# Substitutions in a nanobody designed against a DUF2384 domain-containing protein

The target was a DUF2384 domain-containing protein from a Chloroflexota bacterium, and the sequence used may be a single domain of it.

Target: MSPATAVQSQAVRRLTQVMHDTSIDATGMARILDRDPKTVQRWLRHETEPRWEVREVVLSLNVVLERLAGVIDPASAEDWLFTPVPSLGHERPVELIRDGRARDVLNLIDALSEGVFV

Starting nanobody (VHH): EVQLQESGGGLVQAGGSLRLSCAASGSIKFIFPMGWYRQAPGKQREVVAVIAVNGRAKYVDSVKGRFTISRDNAKNTVYLQMNSLKPEDTAVYYCNVLVQGDSIYREWGKGTLVTVSS

Predicted starting complex, target first:
């Protein structure tokens, strides 16, 4: 695929914005996605696009990080993703996102947000 | 293991001002939104103001324009500037934070009394 025909996926554009907002760099994002840092860098440089299965995980991650930014310090977001959560059976949010269970993570974030406004 | 300490309460005449402070100490893994609540004699505890980590604030209608909530994330401290005080503002004021550690729970301060005389 030539650079002239490459289309920046919506998932990659949102990921770039999320990375700026959270200070997560490409190495941190690769750690979160369980991918090679070079693969993530190629997405960010618009040289490749993630396959549809990976794209769904990236989209889920974008939604999680965007919503989390309203609840905790964005600079703490990566650390939070790797921290076991008691109400999730001591699983880490990052594991749930990778396994297609981002809804459970979003429900937790919403509960944390509601607790503040109750 | 998180402890909240309020200060700044006291007796003030109507129309006066007070500034409340609340510092969080102890093992703080993540900084969550913080808030101020109050409880007047014989009444239920009610929300006064809440502030998210990004500075977005919400107020109960009865204090809008008179009270300002702010926070210092480096000190884990929340403030409530109370201007144009009215006798109906008389209450014990409590600060609050949602804590994530081995469990998720709300942590409350011990309260600081504000008395507004006519």
């Amino acid at each position: 695929m030539s650079p002239a025909t490459a289309v920046q996926s919506q998932a990659v554009r949102r990921l770039t914005q999320v990375m700026h907002d959270t200070s997560i760099d490409a190495t941190g994002m690769a750690r979160i996605l369980d991918r090679d840092p070079k693969t993530v860098q190629r997405w960010l440089r618009h040289e490749t696009e993630p396959r549809w299965e990976v794209r769904e995980v990236v989209l889920s991650l974008n939604v999680v990080l965007e919503r989390l930014a309203g609840v905790i310090d964005p600079a703490s977001a990566e650390d939070w993703l790797f921290t076991p959560v008691p109400s999730l059976g001591h699983e880490r949010p990052v594991e749930l996102i990778r396994d297609g269970r981002a809804r459970d993570v979003l429900n937790l974030i919403d509960a944390l947000s509601e607790g503040v406004f109750v | 293991e998180v402890q909240l300490q309020e200060s700044g309460g006291g007796l003030v005449q109507a129309g006066g001002s007070l500034r409340l402070s609340c510092a969080a100490s102890g093992s703080i893994k993540f900084i969550f939104p913080m808030g101020w609540y109050r409880q007047a004699p014989g009444k239920q505890r009610e929300v006064v103001a809440v502030i998210a980590v990004n500075g977005r604030a919400k107020y109960v209608d009865s204090v809008k324009g008179r009270f300002t909530i702010s926070r210092d994330n480096a000190k884990n401290t929340v403030y409530l500037q109370m201007n144009s005080l009215k006798p109906e503002d008389t209450a014990v004021y409590y600060c609050n934070v949602l804590v994530q550690g081995d469990s998720i729970y709300r942590e409350w301060g011990k309260g600081t009394l504000v008395t507004v005389s006519s």

The site examined comprised target residues S76, D79, W80, L108 and L112–G115 in helices, and G70–D73 and T83–P86 in loops. Numbering is sequential along each chain and follows no antibody scheme. All structures and effects on binding were computed, not measured. Each candidate was made from, and compared with, the best design so far, called the parent sequence. Substitutions always refer to the nanobody.

## The three CDR loops

The starting nanobody had no reliable modelled placement on the target, so no contacts could be assigned to it. The first candidate carried S103K in CDR3. Adding this long, positive side chain was predicted to be neutral, and the placement stayed uncertain.

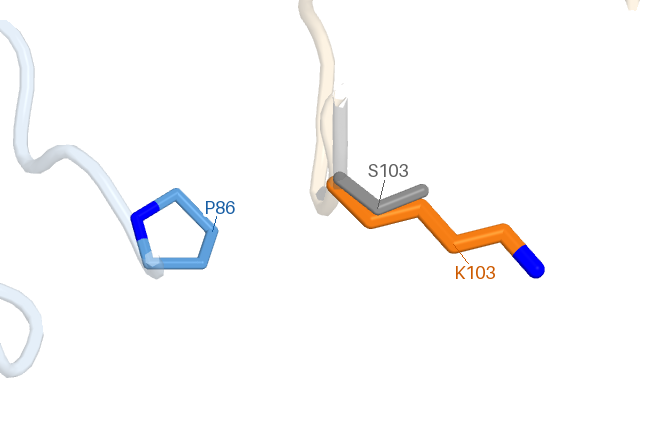
S103K near target P86, with the old side chain in gray, the new one in orange and target residues in blue. In every panel, a dashed line is a polar contact in that particular model; a bond that most other predictions lack is treated as absent in the text.

I31F in CDR1 was combined with V50M in CDR2, neither position having a known partner. By the model, the candidate was about as likely to bind as the parent sequence. The larger hydrophobic side chains brought no defined interface.

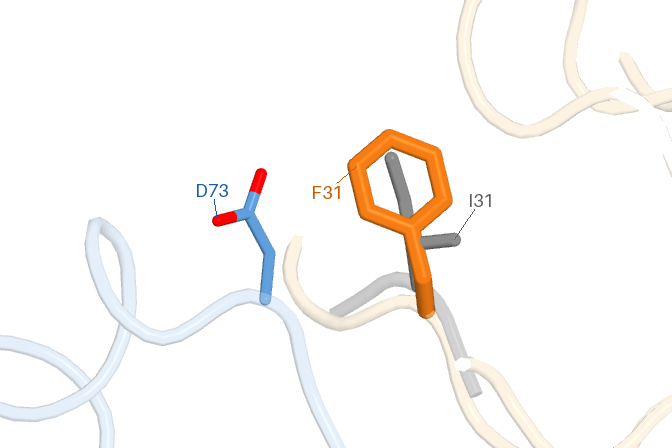
I31F near target D73.

D102P replaced a CDR3 aspartate, also without assignable contacts. The predicted effect was negligible. Removing a charge and restricting the backbone here did not suffice to settle the nanobody on the target.

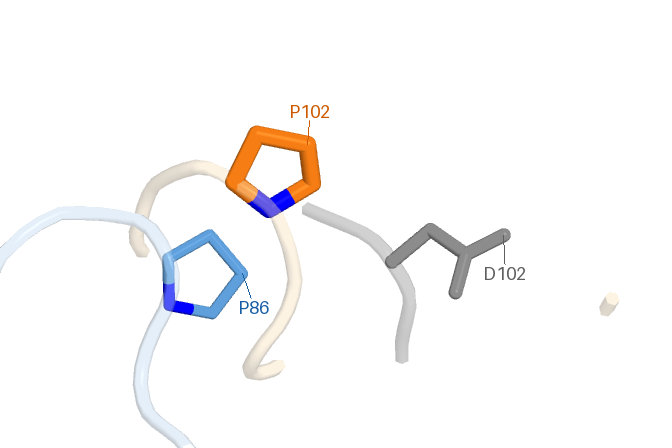
D102P near target P86, with the old binder superposed on the new pose.

D102P was then paired with P33N, which removed a CDR1 proline with no established partner. The pair was predicted to be strongly beneficial and became the parent sequence. A defined complex emerged, with N33 grazing target L112, S113 and G115, and P102 grazing P86. Since D102P alone had done little, P33N made the difference in this background. Its contacts were light, so it may have acted by restoring a backbone NH and letting CDR1 adopt a more suitable shape.

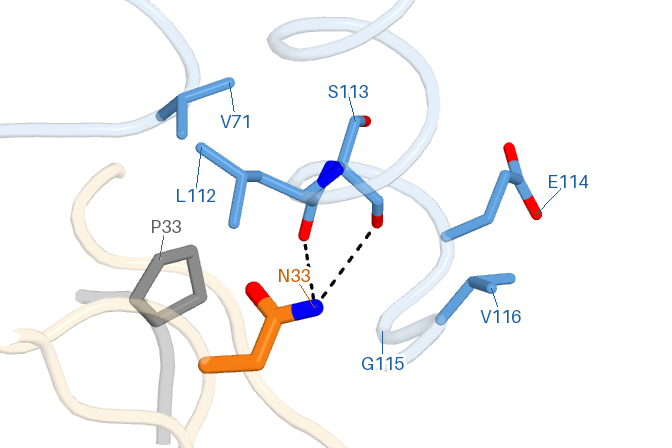
P33N beside target V71 and L112–V116.

## The loops facing target G70–P86 and L112

S103P altered a CDR3 serine that lightly touched target P86. This candidate was far less likely to bind, by the model, and had no dependable placement. So faint a contact hardly explained the loss; proline may instead have distorted the loop.

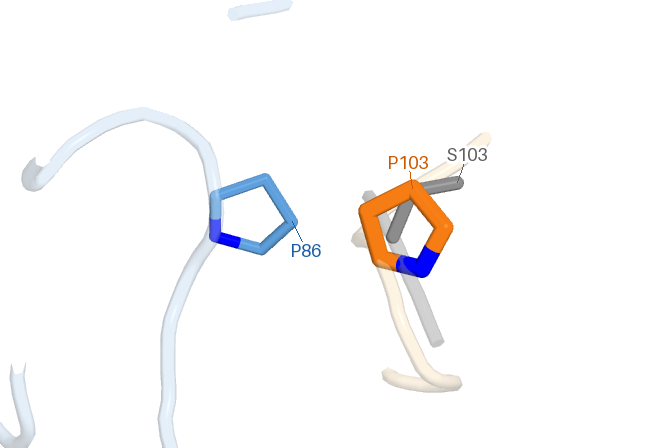
S103P near target P86, with the variant superposed on the earlier pose.

F32E changed a CDR1 phenylalanine that rested against target V71, I72 and L112. It was predicted to be strongly deleterious, and the defined complex was lost. These aliphatic residues offer nothing to offset the cost of stripping water from a carboxylate, which probably made glutamate a poor match.

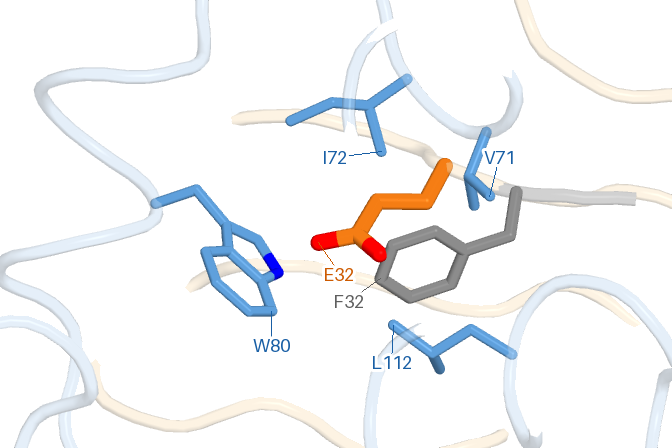
F32E beside target V71, I72, W80 and L112.

K58R exchanged a CDR2 lysine that had no persistent target contact. The substitution was predicted to be neutral and was not retained. Arginine also stayed clear of the target, consistent with a position where either positive side chain serves.

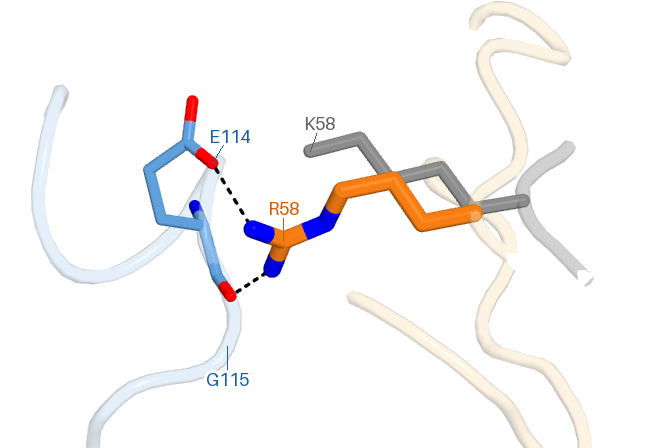
K58R with target E114 and G115.

The next candidate combined V53L and K58I in CDR2. V53 lay against target G70, V71 and I72, whereas K58 had no steady partner. The model made binding much less likely and no longer placed the nanobody reliably. Leucine may have been too long for the close fit beside G70, but a contribution from K58I could not be excluded.

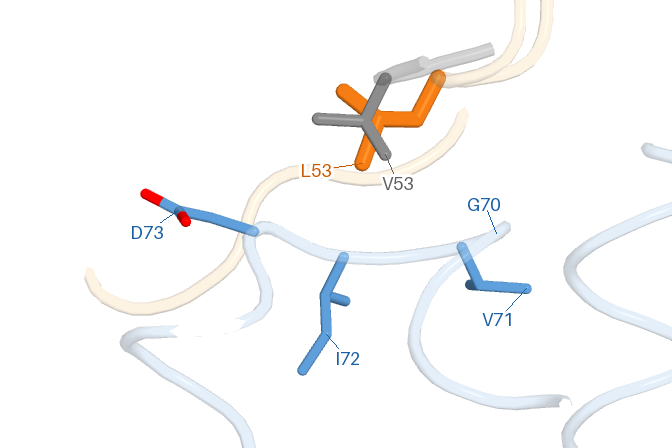
V53L beside target G70, V71, I72 and D73.

F32T and N54Y together altered the phenylalanine on target V71, I72 and L112 and a CDR2 asparagine on G70. The predicted effect was strongly deleterious, with no clear binding orientation. Threonine would cover less of the hydrophobic patch, and tyrosine might crowd the target backbone, although their effects were not separated.

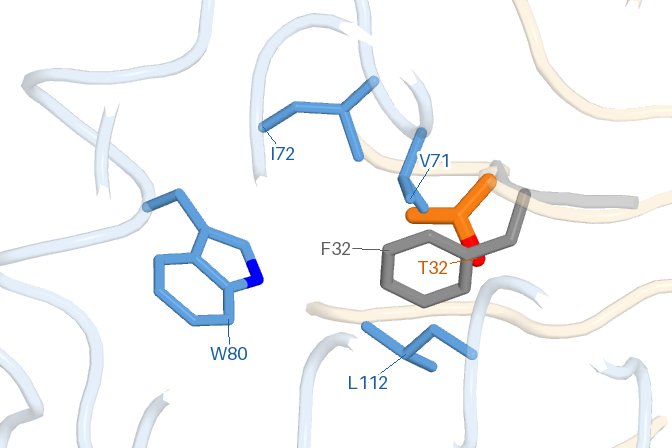
F32T beside target V71, I72, W80 and L112.

F30K was introduced with R106W. In CDR1, F30 lay across target S76, D79, W80 and T83; in CDR3, R106 hydrogen-bonded to the backbone of G115 and leaned on F117. By the model, binding became far less likely, and the placement was uncertain. Any attraction between lysine and D79 apparently failed to compensate for the lost ring, the bulky tryptophan, or both.

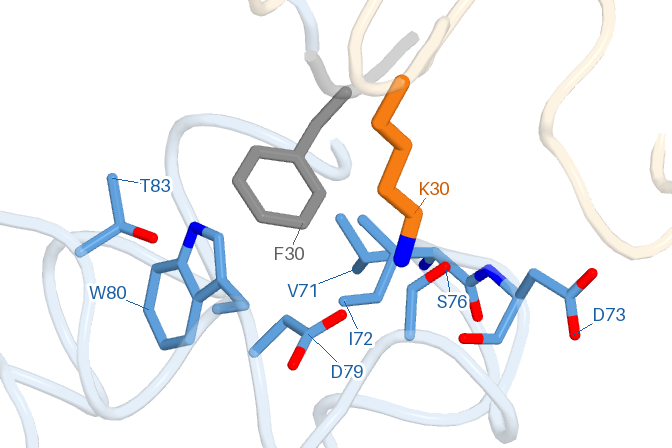
F30K near target S76, D79, W80 and T83, with the variant superposed on the earlier pose.

F32M placed methionine where the ring had met target V71, I72 and L112. This was predicted to be highly deleterious, and no reliable complex remained. Because methionine is also nonpolar, the result suggested that the patch needed the broad, rigid shape of phenylalanine as well as its hydrophobicity.

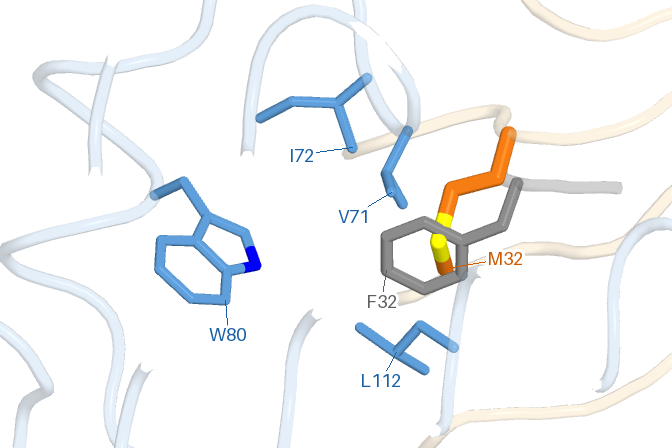
F32M beside target V71, I72, W80 and L112.

I104W enlarged a CDR3 residue that sat against target L112. The candidate was much less likely to bind, by the model. The nanobody shifted, with W104 contacting target W80, T83, V85, P86, L108 and L112 and forming a backbone-to-backbone hydrogen bond with P84. The indole probably did not fit the original arrangement, and its wider contacts did not make up for the move.

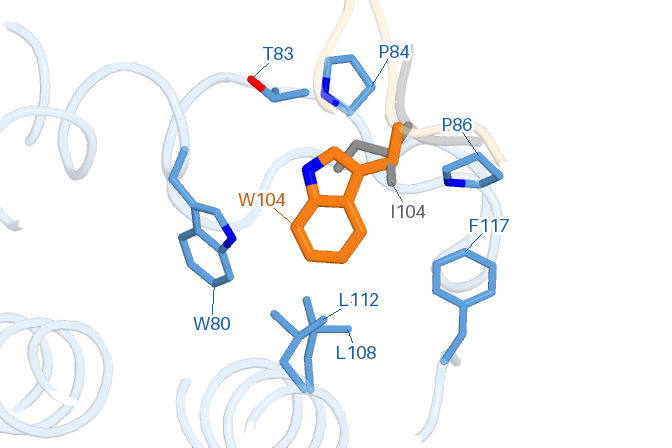
I104W among target W80, T83, P84, P86, L108 and L112, with the old binder superposed on the new pose.

F30V shortened the side chain spanning target S76, D79, W80 and T83. A strongly deleterious effect was predicted, along with loss of the defined placement. Valine was probably too small to cover this helical surface or to replace the aromatic packing against W80.

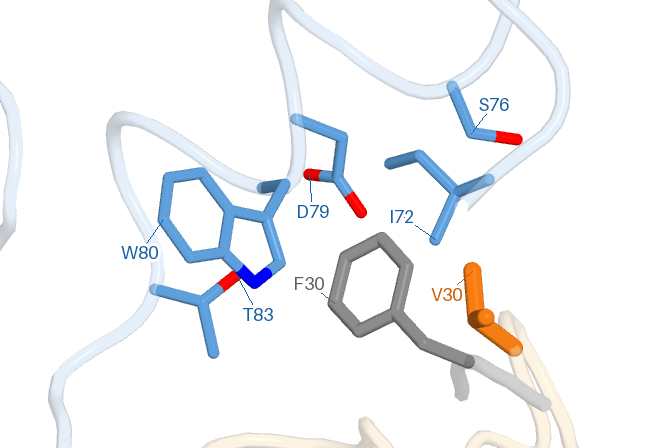
F30V beside target I72, S76, D79, W80 and T83.

## The rim near target P86 and G115

P102V replaced the CDR3 proline that just reached target P86. It was predicted to be beneficial and was carried into the parent sequence. V102 only brushed target P84 and P86, so the contacts did not explain the gain. A less constrained backbone may have helped the loop settle.

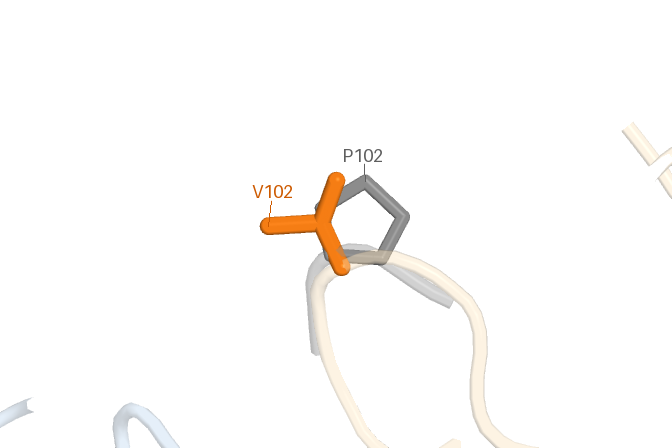
P102V, with no target residue close enough to be drawn.

N33P restored the starting proline in place of an asparagine that now grazed target L112, S113 and F117. The model rated the reversion far less likely to bind, and the placement became uncertain again. This agreed with the earlier inference that proline restricts CDR1 immediately beside F32.

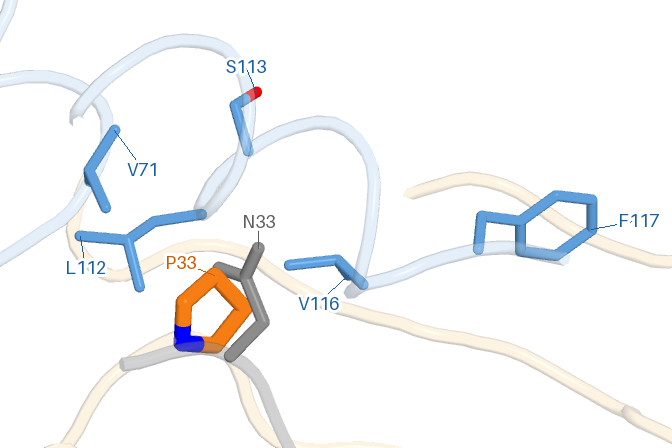
N33P beside target V71, L112, S113, V116 and F117.

R106N shortened the CDR3 side chain that hydrogen-bonded to the backbone of target G115. The substitution was predicted to be beneficial, and the candidate became the parent sequence. N106 had no lasting target contact, so the arginine's hydrogen bond was dispensable. The contacts gave no reason for the gain, though a smaller side chain may have been easier to accommodate at the rim.

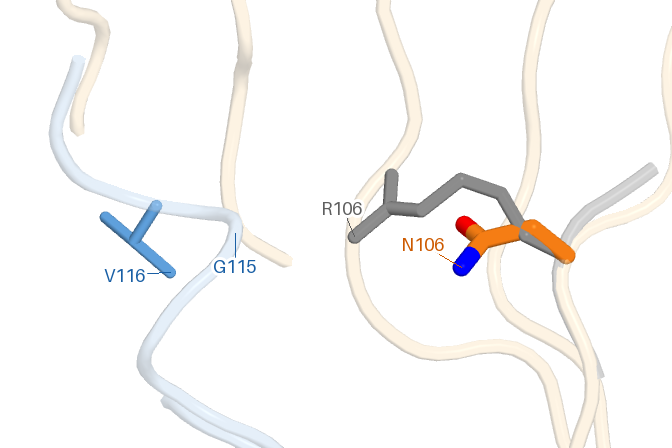
R106N near target G115 and V116.

## The surface around target W80 and L112

F32N put an amide in place of the ring on target V71, I72 and L112. It was predicted to be strongly deleterious and left no reliable placement. Although uncharged, asparagine was probably too small and polar for these aliphatic side chains.

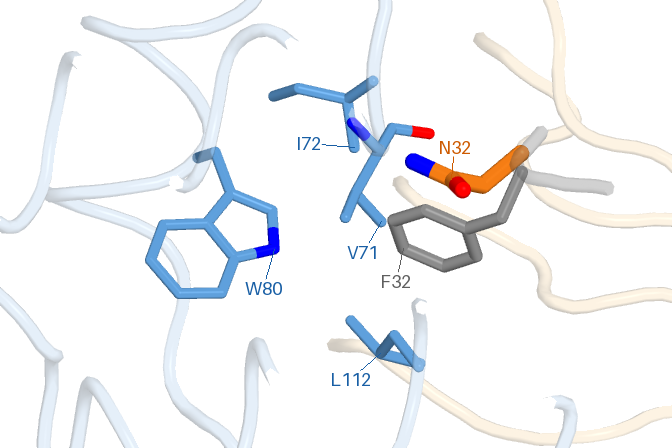
F32N beside target V71, I72, W80 and L112.

Q100M replaced a CDR3 glutamine that hydrogen-bonded to target W80. Binding was much less likely, by the model. The nanobody moved: M100 lay against target D79, W80 and T83, while its L98 reached target V118 and its I104 reached W80 and T83. Meanwhile F30 lost target S76, D79 and W80. Methionine resembles glutamine in length but lacks the amide, suggesting that the hydrogen bond had helped hold the loops in register.

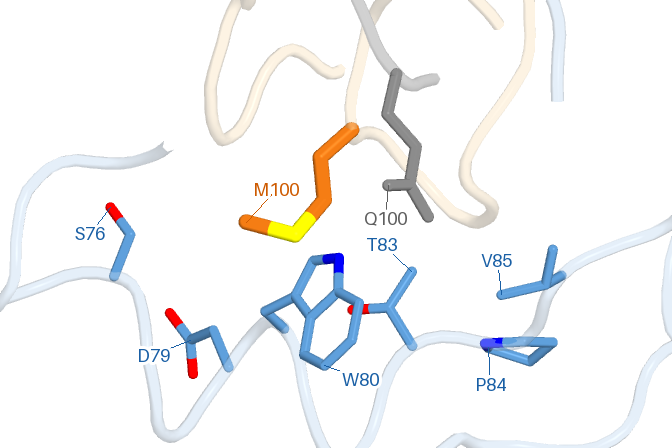
Q100M beside target D79, W80 and T83.

F32L was combined with I104V, trimming the residue on target V71, I72 and L112 and the CDR3 residue on L112. The pair was predicted to be strongly deleterious. L32 kept V71 and L112 but lost I72, V104 only grazed L112, and nanobody L98 lost its contact with L112. The hydrophobic cluster appeared underfilled, although neither substitution could be blamed individually.

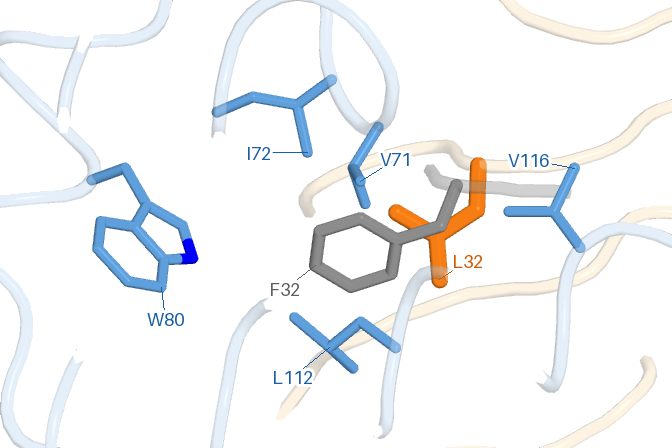
F32L beside target V71, I72, W80 and L112.

## The interface as a whole

The best design was the R106N candidate, which differed from the start by P33N, D102V (by way of proline) and R106N. By the model, it was far more likely to bind than the starting nanobody, and its interface was confidently placed.

Best design: EVQLQESGGGLVQAGGSLRLSCAASGSIKFIFNMGWYRQAPGKQREVVAVIAVNGRAKYVDSVKGRFTISRDNAKNTVYLQMNSLKPEDTAVYYCNVLVQGVSIYNEWGKGTLVTVSS

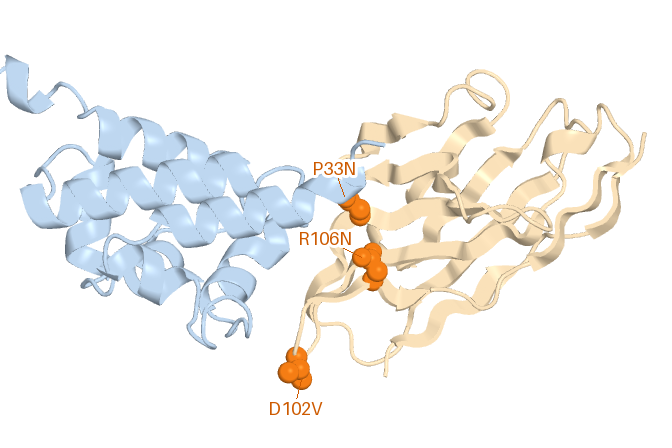
The whole complex, with the target in pale blue, the nanobody in pale orange and side chains that differ from the start as orange spheres.

The predictions favored a closely fitted, largely hydrophobic interface built on two CDR1 phenylalanines. Nanobody F30 covered target I72, S76, D79, W80 and T83, and F32 covered V71, I72 and L112. No replacement tried at either position matched the aromatic ring. Nanobody L98 and I104 added aliphatic packing on target L112, and Q100 supplied a hydrogen bond to W80. In CDR2, V53 lay along target G70–D73 and N54 against G70; the preference for compact residues there was tentative, resting only on paired substitutions.

At the rim, the predictions favored asparagine at nanobody position 33, beside target G115, valine over proline at 102, and asparagine over arginine at 106. They disfavored proline at 33 or 103, smaller or polar side chains in place of the phenylalanines, methionine at 100 and tryptophan at 104. New contacts did not pay in the model when they came with a shift of the nanobody on the target.